Side-chain replacements in a minibinder against a DUF2019 protein

The binder covers a largely helical surface on a DUF2019 domain-containing protein from Gammaproteobacteria. This surface includes a patch of leucines and alanines, an aspartate and a pair of basic residues, while adjoining loops contribute a tryptophan, a tyrosine and the N-terminal methionine. The binder, a miniprotein of 91 residues, meets it mainly through its first helix.

Target sequence: MAISEGDWNKFKELRKIALERFHLGVLSNAKSVSENEALSPVNRYRTLCRLVMGRDKDIVRIFDGFSRSWALDSLALMVAHDLLTDTELEVLSEGARDAISYAVRQPYEINWVDLPESAP

Starting binder sequence: SRKKLYKFRFLALKRIFEVEDQISEFPEEVRGEAGRAFRRLVEAMEDVNEAETVREAKRLARANFARIREALGDFFGDQIEEFFKVIRMLD

This is the structural model for those sequences.
């Protein structure tokens, strides 16, 4: 059940790639939030807070379990968040790829806050 | 199979994450209690999520059934049905 030594070494490299993409994705979303002039500045700020706080939970969930026993679970989460390509996954053994093949890609979306600008 | 096992672990982790996300929705004065209930859920699921076969995961989930339900019951009762749907996929 544990990941093979070869797959573990590849996991470490894939994790590094996915982590960089995770951060770049947050920054890209933050830019989109900041530039959405259809929303008030306060709602852009609220959306940005929601974005960063939510992604801060996710980075722990996806990346903090750095162990051989959880490597395939972490990989599946990286795939589910669209942080690794199918081509990049080809460095893994067929067994490892099959074990995580159930993961369906659901790229991150921005959860917009659109509340009244001020309380009465 | 190995694929079925890892799919179960993934879905179980996602249910655990959903329960964790609810903690911040409680009033501050009870968040500590909700957090402790959540930790009991994690503890009850620890050996289930570390099982190396579907058969072992199923056996451990059955053994921990009451603990899992009790951990969810006080603060996370609305999660019980979805959580046990995931556990039943081991059947």
């Amino acid at each position: 059940m544990a990941i093979s030594e070869g797959d573990w070494n590849k996991f470490k490299e894939l994790r590094k790639i996915a982590l960089e993409r995770f951060h770049l994705g947050v920054l890209s979303n933050a830019k989109s939030v900041s530039e959405n002039e259809a929303l008030s500045p306060v709602n852009r700020y609220r959306t940005l807070c929601r974005l960063v706080m939510g992604r801060d939970k996710d980075i722990v969930r996806i990346f903090d379990g750095f162990s051989r026993s959880w490597a395939l679970d972490s990989l599946a989460l990286m795939v589910a968040h669209d942080l690794l390509t199918d081509t990049e996954l080809e460095v893994l053994s067929e067994g490892a790829r099959d074990a995580i093949s159930y993961a369906v890609r659901q790229p991150y979306e921005i959860n917009w806050v659109d509340l009244p600008e001020s309380a009465p | 199979s190995r694929k079925k096992l890892y799919k179960f672990r993934f879905l179980a982790l996602k249910r655990i994450f959903e329960v964790e996300d609810q903690i911040s929705e409680f009033p501050e004065e009870v968040r500590g209690e909700a957090g402790r209930a959540f930790r009991r859920l994690v503890e009850a699921m620890e050996d289930v999520n570390e099982a190396e076969t579907v058969r072992e995961a199923k056996r451990l989930a059955r053994a921990n059934f009451a603990r899992i339900r009790e951990a969810l019951g006080d603060f996370f009762g609305d999660q019980i049905e979805e959580f046990f749907k995931v556990i039943r996929m081991l059947d």

All structures and effects on binding described here come from a model that predicts structure, and none from an experiment. Each round compares a variant with the parent sequence, the best design up to that point. Replacements are always in the binder.

Round 1. K3W/F17Q, both in helix 1, is predicted to bind far worse than the start. In the parent sequence, K3 hydrogen bonds to target S101 and lies against target Y102, while F17 rests on target R61 and shares a backbone hydrogen bond with it. The variant cannot be placed reliably on the target. Two separate parts of the interface change at once, so the loss cannot be assigned to either.

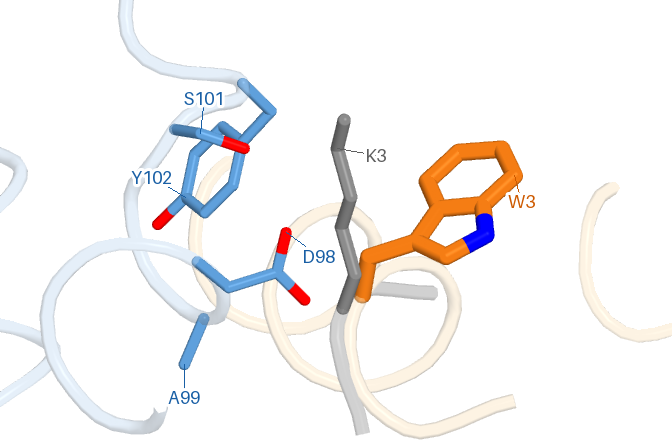
K3W overlaid on the parent's pose near target S101 and Y102, with the old side chain in gray, the new one in orange and target residues in blue. Only one of the repeated predictions is pictured each time, with dashes for its possible hydrogen bonds; some don't hold up in repeat predictions, and the text doesn't count them.

Round 2. With R9G in helix 1, computed binding goes down sharply. Binder R9 forms a salt bridge with target D73 and a hydrogen bond to the backbone of target S69. Glycine has no side chain to do either job and also tends to destabilize helices, and both effects may explain why no dependable complex emerges.

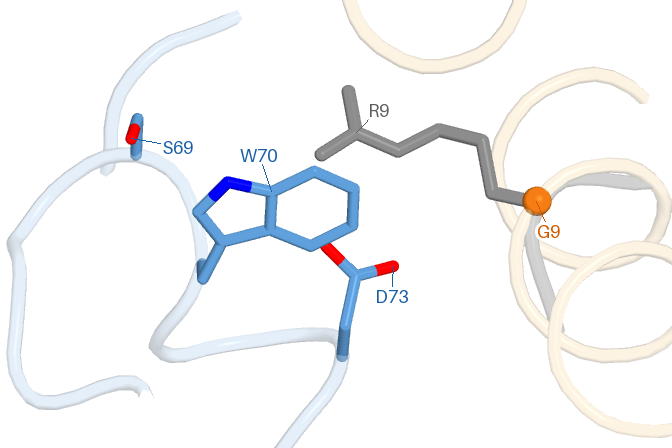
R9G overlaid on the parent's pose, with target S69, W70 and D73.

Round 3. The helix 1 pair Y6F/D21S is strongly disfavored by the calculation. Binder Y6 sits among target M1, L72, D73, A99 and Y102 and hydrogen bonds to the M1 backbone, while binder D21 forms salt bridges with target K57 and R61. Phenylalanine keeps the ring without its hydroxyl, and serine gives up the negative charge. Either loss could account for the variant's uncertain placement.

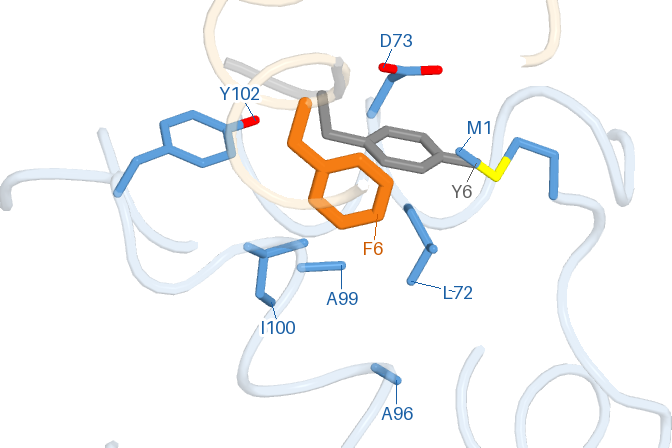
Y6F overlaid on the parent's pose among target M1, L72, D73, A99 and Y102.

Round 4. K7R/F17L, also in helix 1, underperforms in silico by a wide margin. The parent's K7 leans on target Y102 and its F17 on target R61, but the model finds no convincing arrangement for the variant. Both replacements look conservative, since one preserves charge and the other hydrophobicity. Shape therefore seems to matter at one or both positions.

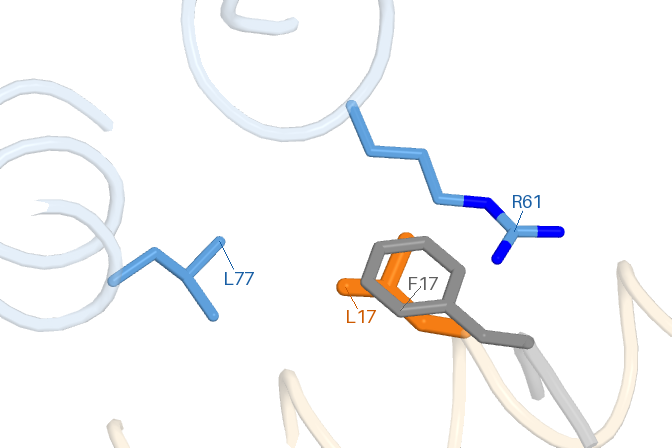
F17L beside target R61 and L77.

Round 5. D21I in helix 1 is expected to hurt binding severely. An uncharged, branched side chain replaces the carboxylate that pairs with target K57 and R61, and the binder no longer has a well-defined position. This single replacement suggests that the target's basic patch needs an acidic partner here, which would also fit round 3.

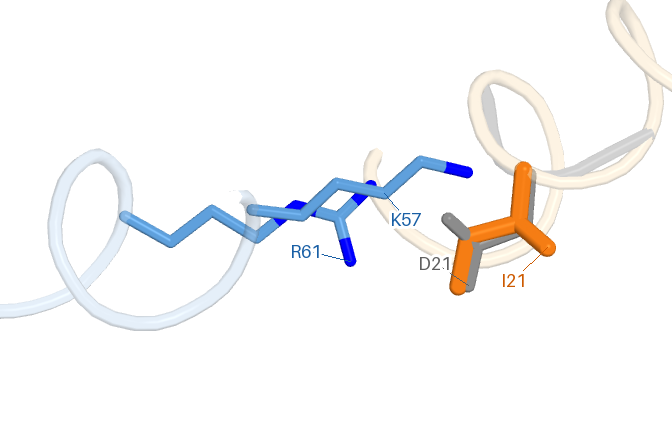
D21I overlaid on the parent's pose, with target K57 and R61.

Round 6. N49L in helix 2 outperforms the parent sequence in silico. Both asparagine and leucine lie against target W70, so the partner stays the same while the chemistry changes. Leucine is similar in size but nonpolar, and probably suits the broad indole ring better than an amide does. The N49L variant becomes the parent sequence.

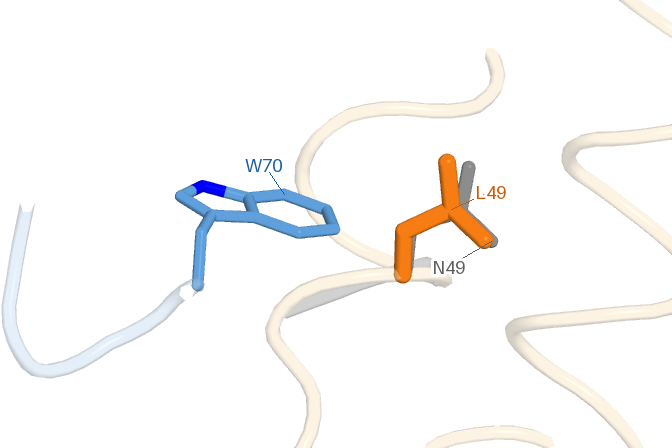
N49L beside target W70.

Round 7. R2W/K3W, at the beginning of helix 1, is predicted to bind much worse. In the current parent, R2 hydrogen bonds to the backbone of target M1, and K3 engages target S101 and Y102. Two bulky rings replace these flexible, charged chains and may be hard to accommodate, although the modelled complex is too uncertain to show this. As in round 1, the effect of K3W is not separated from that of its companion.

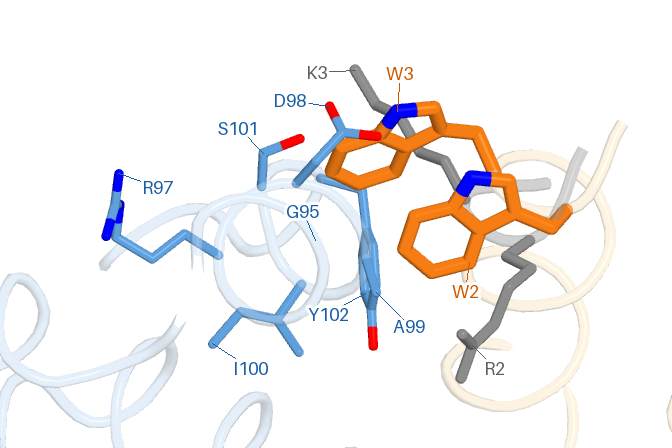
R2W/K3W overlaid on the parent's pose near target D98, A99, S101 and Y102.

Round 8. For L5D/E52P, in helix 1 and a loop respectively, computed binding falls steeply. Binder L5 rests against target M1, which binder E52 only grazes. Neither new residue keeps a stable contact with the target, and binder Y6 also loses its packing against target D73. Aspartate is a poor partner for methionine and proline restricts the loop backbone, so either could contribute.

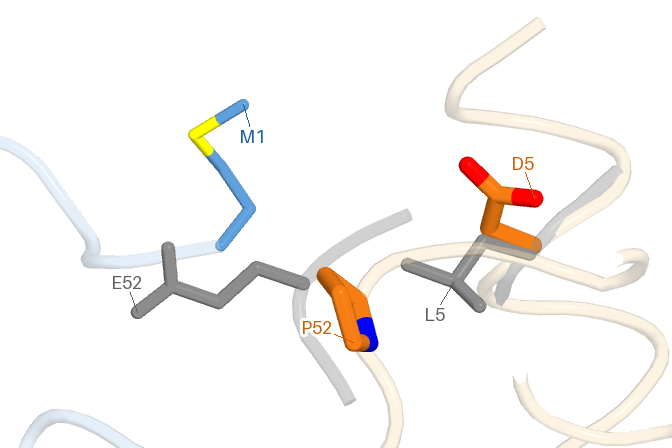
L5D/E52P with target M1.

Round 9. F17Q, this time alone, is heavily disfavored by the calculation. The parent's phenyl ring lies against target R61, whereas the glutamine variant has no trustworthy placement. A flat aromatic face is a good partner for arginine, and a need for one would fit the leucine variant of round 4 as well. F17Q could thus have been enough to cause the result of round 1, though that does not clear K3W.

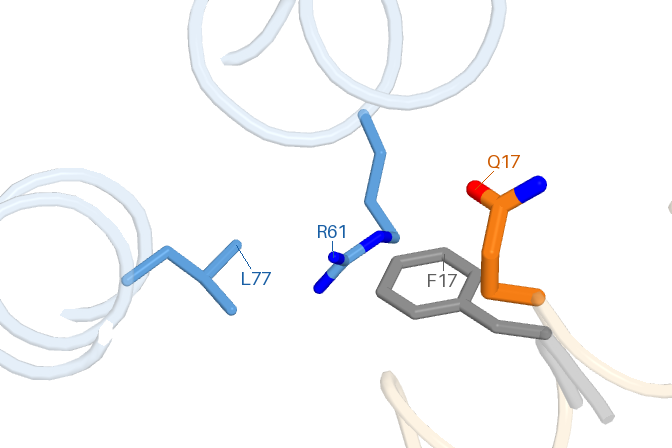
F17Q beside target R61 and L77.

Round 10. E50V in helix 2 underperforms the parent sequence in silico. Glutamate and valine each make only glancing contact with target W70, so the contacts do not explain the difference. Valine's lower preference for helices is one possible cause.

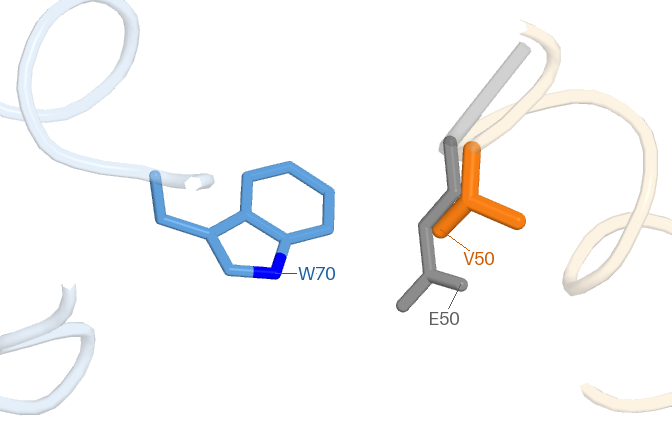
E50V near target W70.

Round 11. R2L/S24D, at opposite ends of helix 1, is predicted to bind better. Binder L2 gives up the arginine's hydrogen bond to the target M1 backbone and instead makes nonpolar contact with target M1 and A99. At the other end, S24 scarcely reaches target K57, whereas D24 forms a salt bridge with it. Both changes are chemically plausible gains, but their shares cannot be separated. They join N49L in the parent sequence.

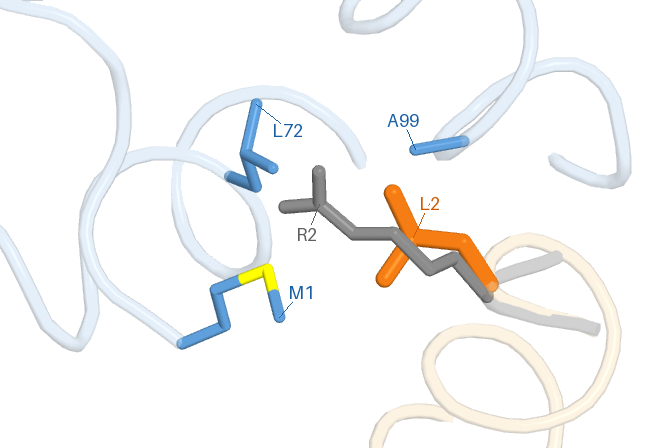
R2L with target M1, L72 and A99.

Round 12. F10L in helix 1 lowers computed binding. Binder F10 spans the hydrophobic patch formed by target A76, L77, A80 and Y102. Leucine keeps target L77 and Y102 and picks up A103, but loses A76 and A80, and binder K3 no longer lies against target S101 and Y102. The smaller side chain appears to cover the patch less completely.

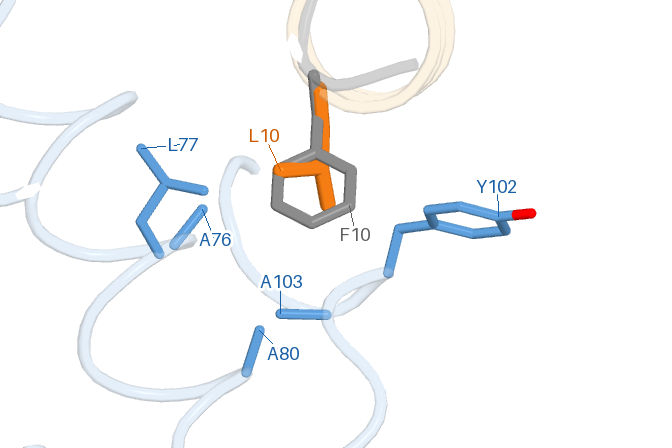
F10L among target A76, L77, A80, Y102 and A103.

Round 13. The helix 1 replacements F17E/D21E are expected to hurt greatly. In the parent sequence, F17 lies on target R61 and D21 pairs with target K57 and R61, but the variant settles into no reliable binding mode. Extra negative charge beside the basic patch apparently cannot stand in for the ring. Since losing F17 is already costly in round 9, the effect of lengthening D21 remains unknown.

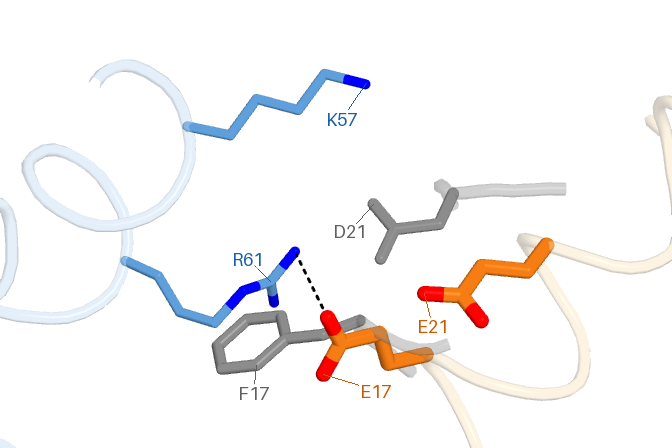
F17E/D21E with target K57 and R61.

Round 14. F10S is predicted to bind far worse. Of the phenylalanine's partners, serine retains only target Y102. Binder K3 again loses its packing against target S101 and Y102, and binder Y6 loses its backbone hydrogen bond with Y102. The order of phenylalanine, then leucine, then serine suggests that position 10 needs a large nonpolar surface, which may also keep its neighbors seated.

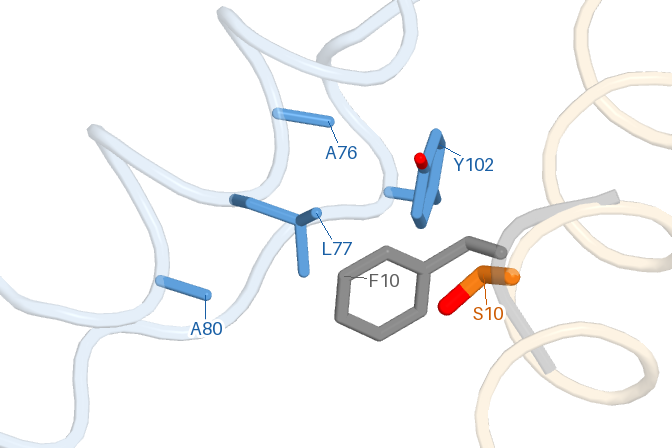
F10S with target A76, L77, A80 and Y102.

Round 15. D24E in helix 1 leaves computed binding essentially unchanged. Glutamate preserves the salt bridge with target K57, although the backbone hydrogen bond between binder F17 and target R61 disappears. The flexible lysine can probably reach an acid of either length. The parent sequence keeps D24.

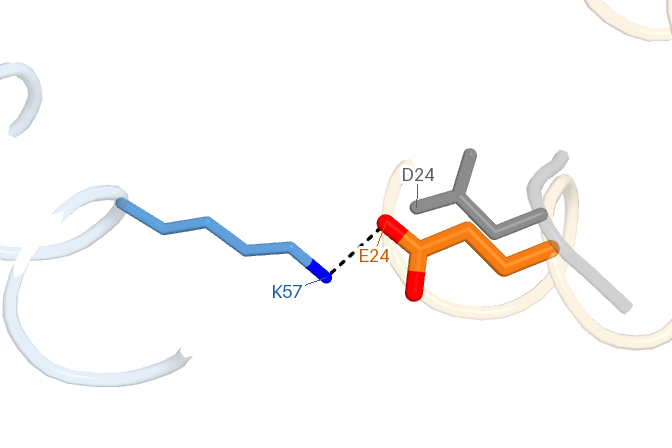
D24E beside target K57.

Round 16. E50W in helix 2 underperforms badly in silico. Binder E50 only brushes target W70, yet with tryptophan in its place the model cannot position the binder with any certainty. Direct contacts again offer little explanation. Both valine and tryptophan are disfavored here, which hints that a charged or polar residue serves this marginal position better.

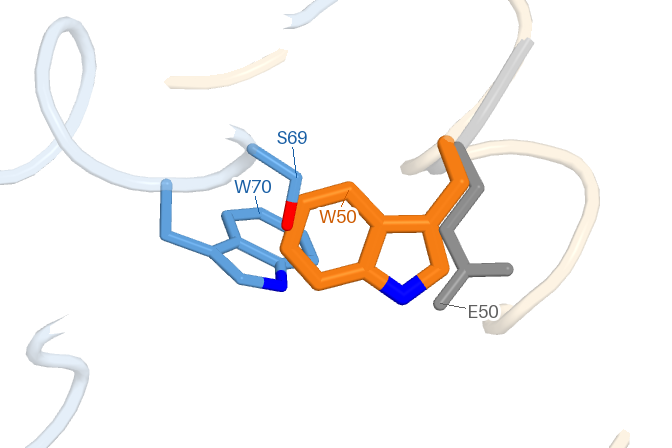
E50W overlaid on the parent's pose, with target S69 and W70.

Round 17. K3R/L49N, which alters helix 1 and restores the original asparagine in helix 2, is predicted to bind about as well as the parent sequence. R3 keeps the hydrogen bond to target S101 but loses the lysine's packing against target S101 and Y102. N49 still touches target W70, and binder E50 now rests on that ring too. Arginine may offset the loss of leucine, or leucine may matter less here than in round 6. Neither replacement is carried forward.

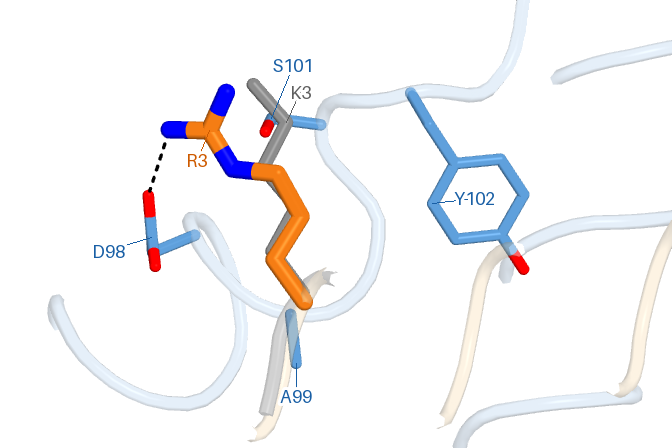
K3R near target D98, A99, S101 and Y102.

Round 18. With R9Y, computed binding drops a long way. The parent's R9 pairs with target D73, hydrogen bonds to the target S69 backbone and lies along target W70. Tyrosine offers bulk and a hydroxyl but no positive charge, and no credible complex results. Together with R9G, this suggests that the site depends on arginine's charge and reach, which bulk alone does not replace.

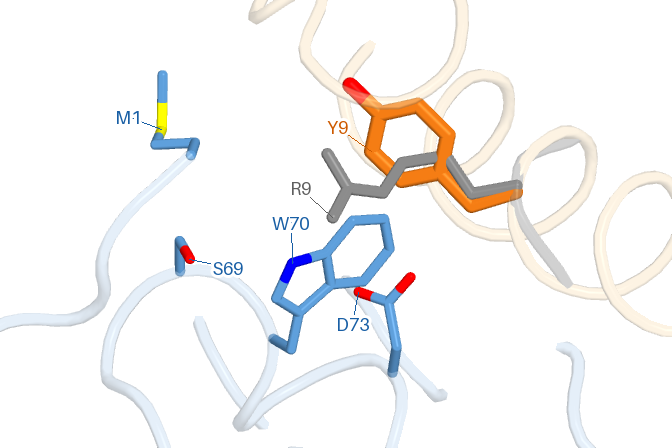
R9Y overlaid on the parent's pose, with target M1, S69, W70 and D73.

Round 19. K3R/E20L, both in helix 1, is strongly disfavored by the calculation. In the parent sequence, K3 contacts target S101 and Y102 and E20 forms a salt bridge with target R61, while the variant's contacts cannot be read with confidence. Because K3R is tolerated in round 17, loss of the E20 charge is the likelier cause, although neither replacement is tested alone.

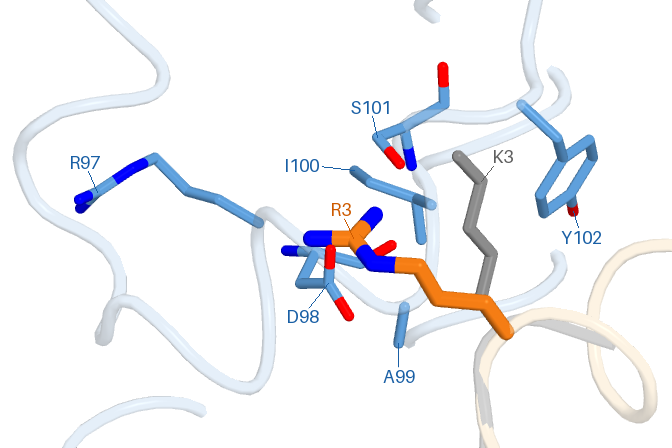
K3R overlaid on the parent's pose near target D98, A99, S101 and Y102.

The best design overall is the parent sequence established in round 11, which carries R2L/S24D/N49L. It is predicted to bind far better than the start, and its interface is modelled with confidence.

Final binder sequence: SLKKLYKFRFLALKRIFEVEDQIDEFPEEVRGEAGRAFRRLVEAMEDVLEAETVREAKRLARANFARIREALGDFFGDQIEEFFKVIRMLD

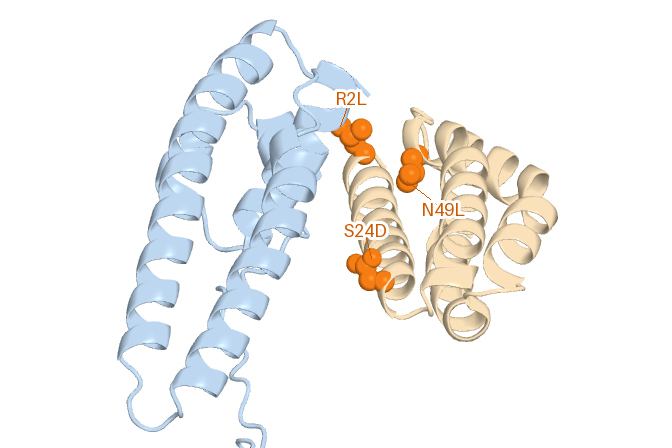
The whole final complex, with the target in pale blue, the binder in pale orange and the side chains of R2L/S24D/N49L as orange spheres.

Against this target, the predictions favor a helix whose chemistry changes along its length. Its first half needs a large hydrophobic residue at position 10, best as phenylalanine among those tried, to cover target A76, L77, A80 and Y102, and arginine at 9 to meet target D73 and the S69 backbone. Binder K3, Y6 and K7 gather around target Y102 and are reasonable to keep, though none is varied alone. The second half needs an aromatic ring at 17 against target R61, followed by acids facing target K57 and R61. The evidence is most direct for D21 and less so for E20, while position 24 accepts either aspartate or glutamate.

At the edges, the predictions favor leucine at 49 against target W70, although its advantage may depend on the surrounding sequence, and leucine at 2 against target M1 and A99, at least in combination with D24. They argue against shrinking F10, replacing R9 or F17, removing acids opposite the basic patch, and putting hydrophobic residues at 50. Paired tryptophans at 2 and 3 are also disfavored, as is aspartate at 5 together with proline at 52.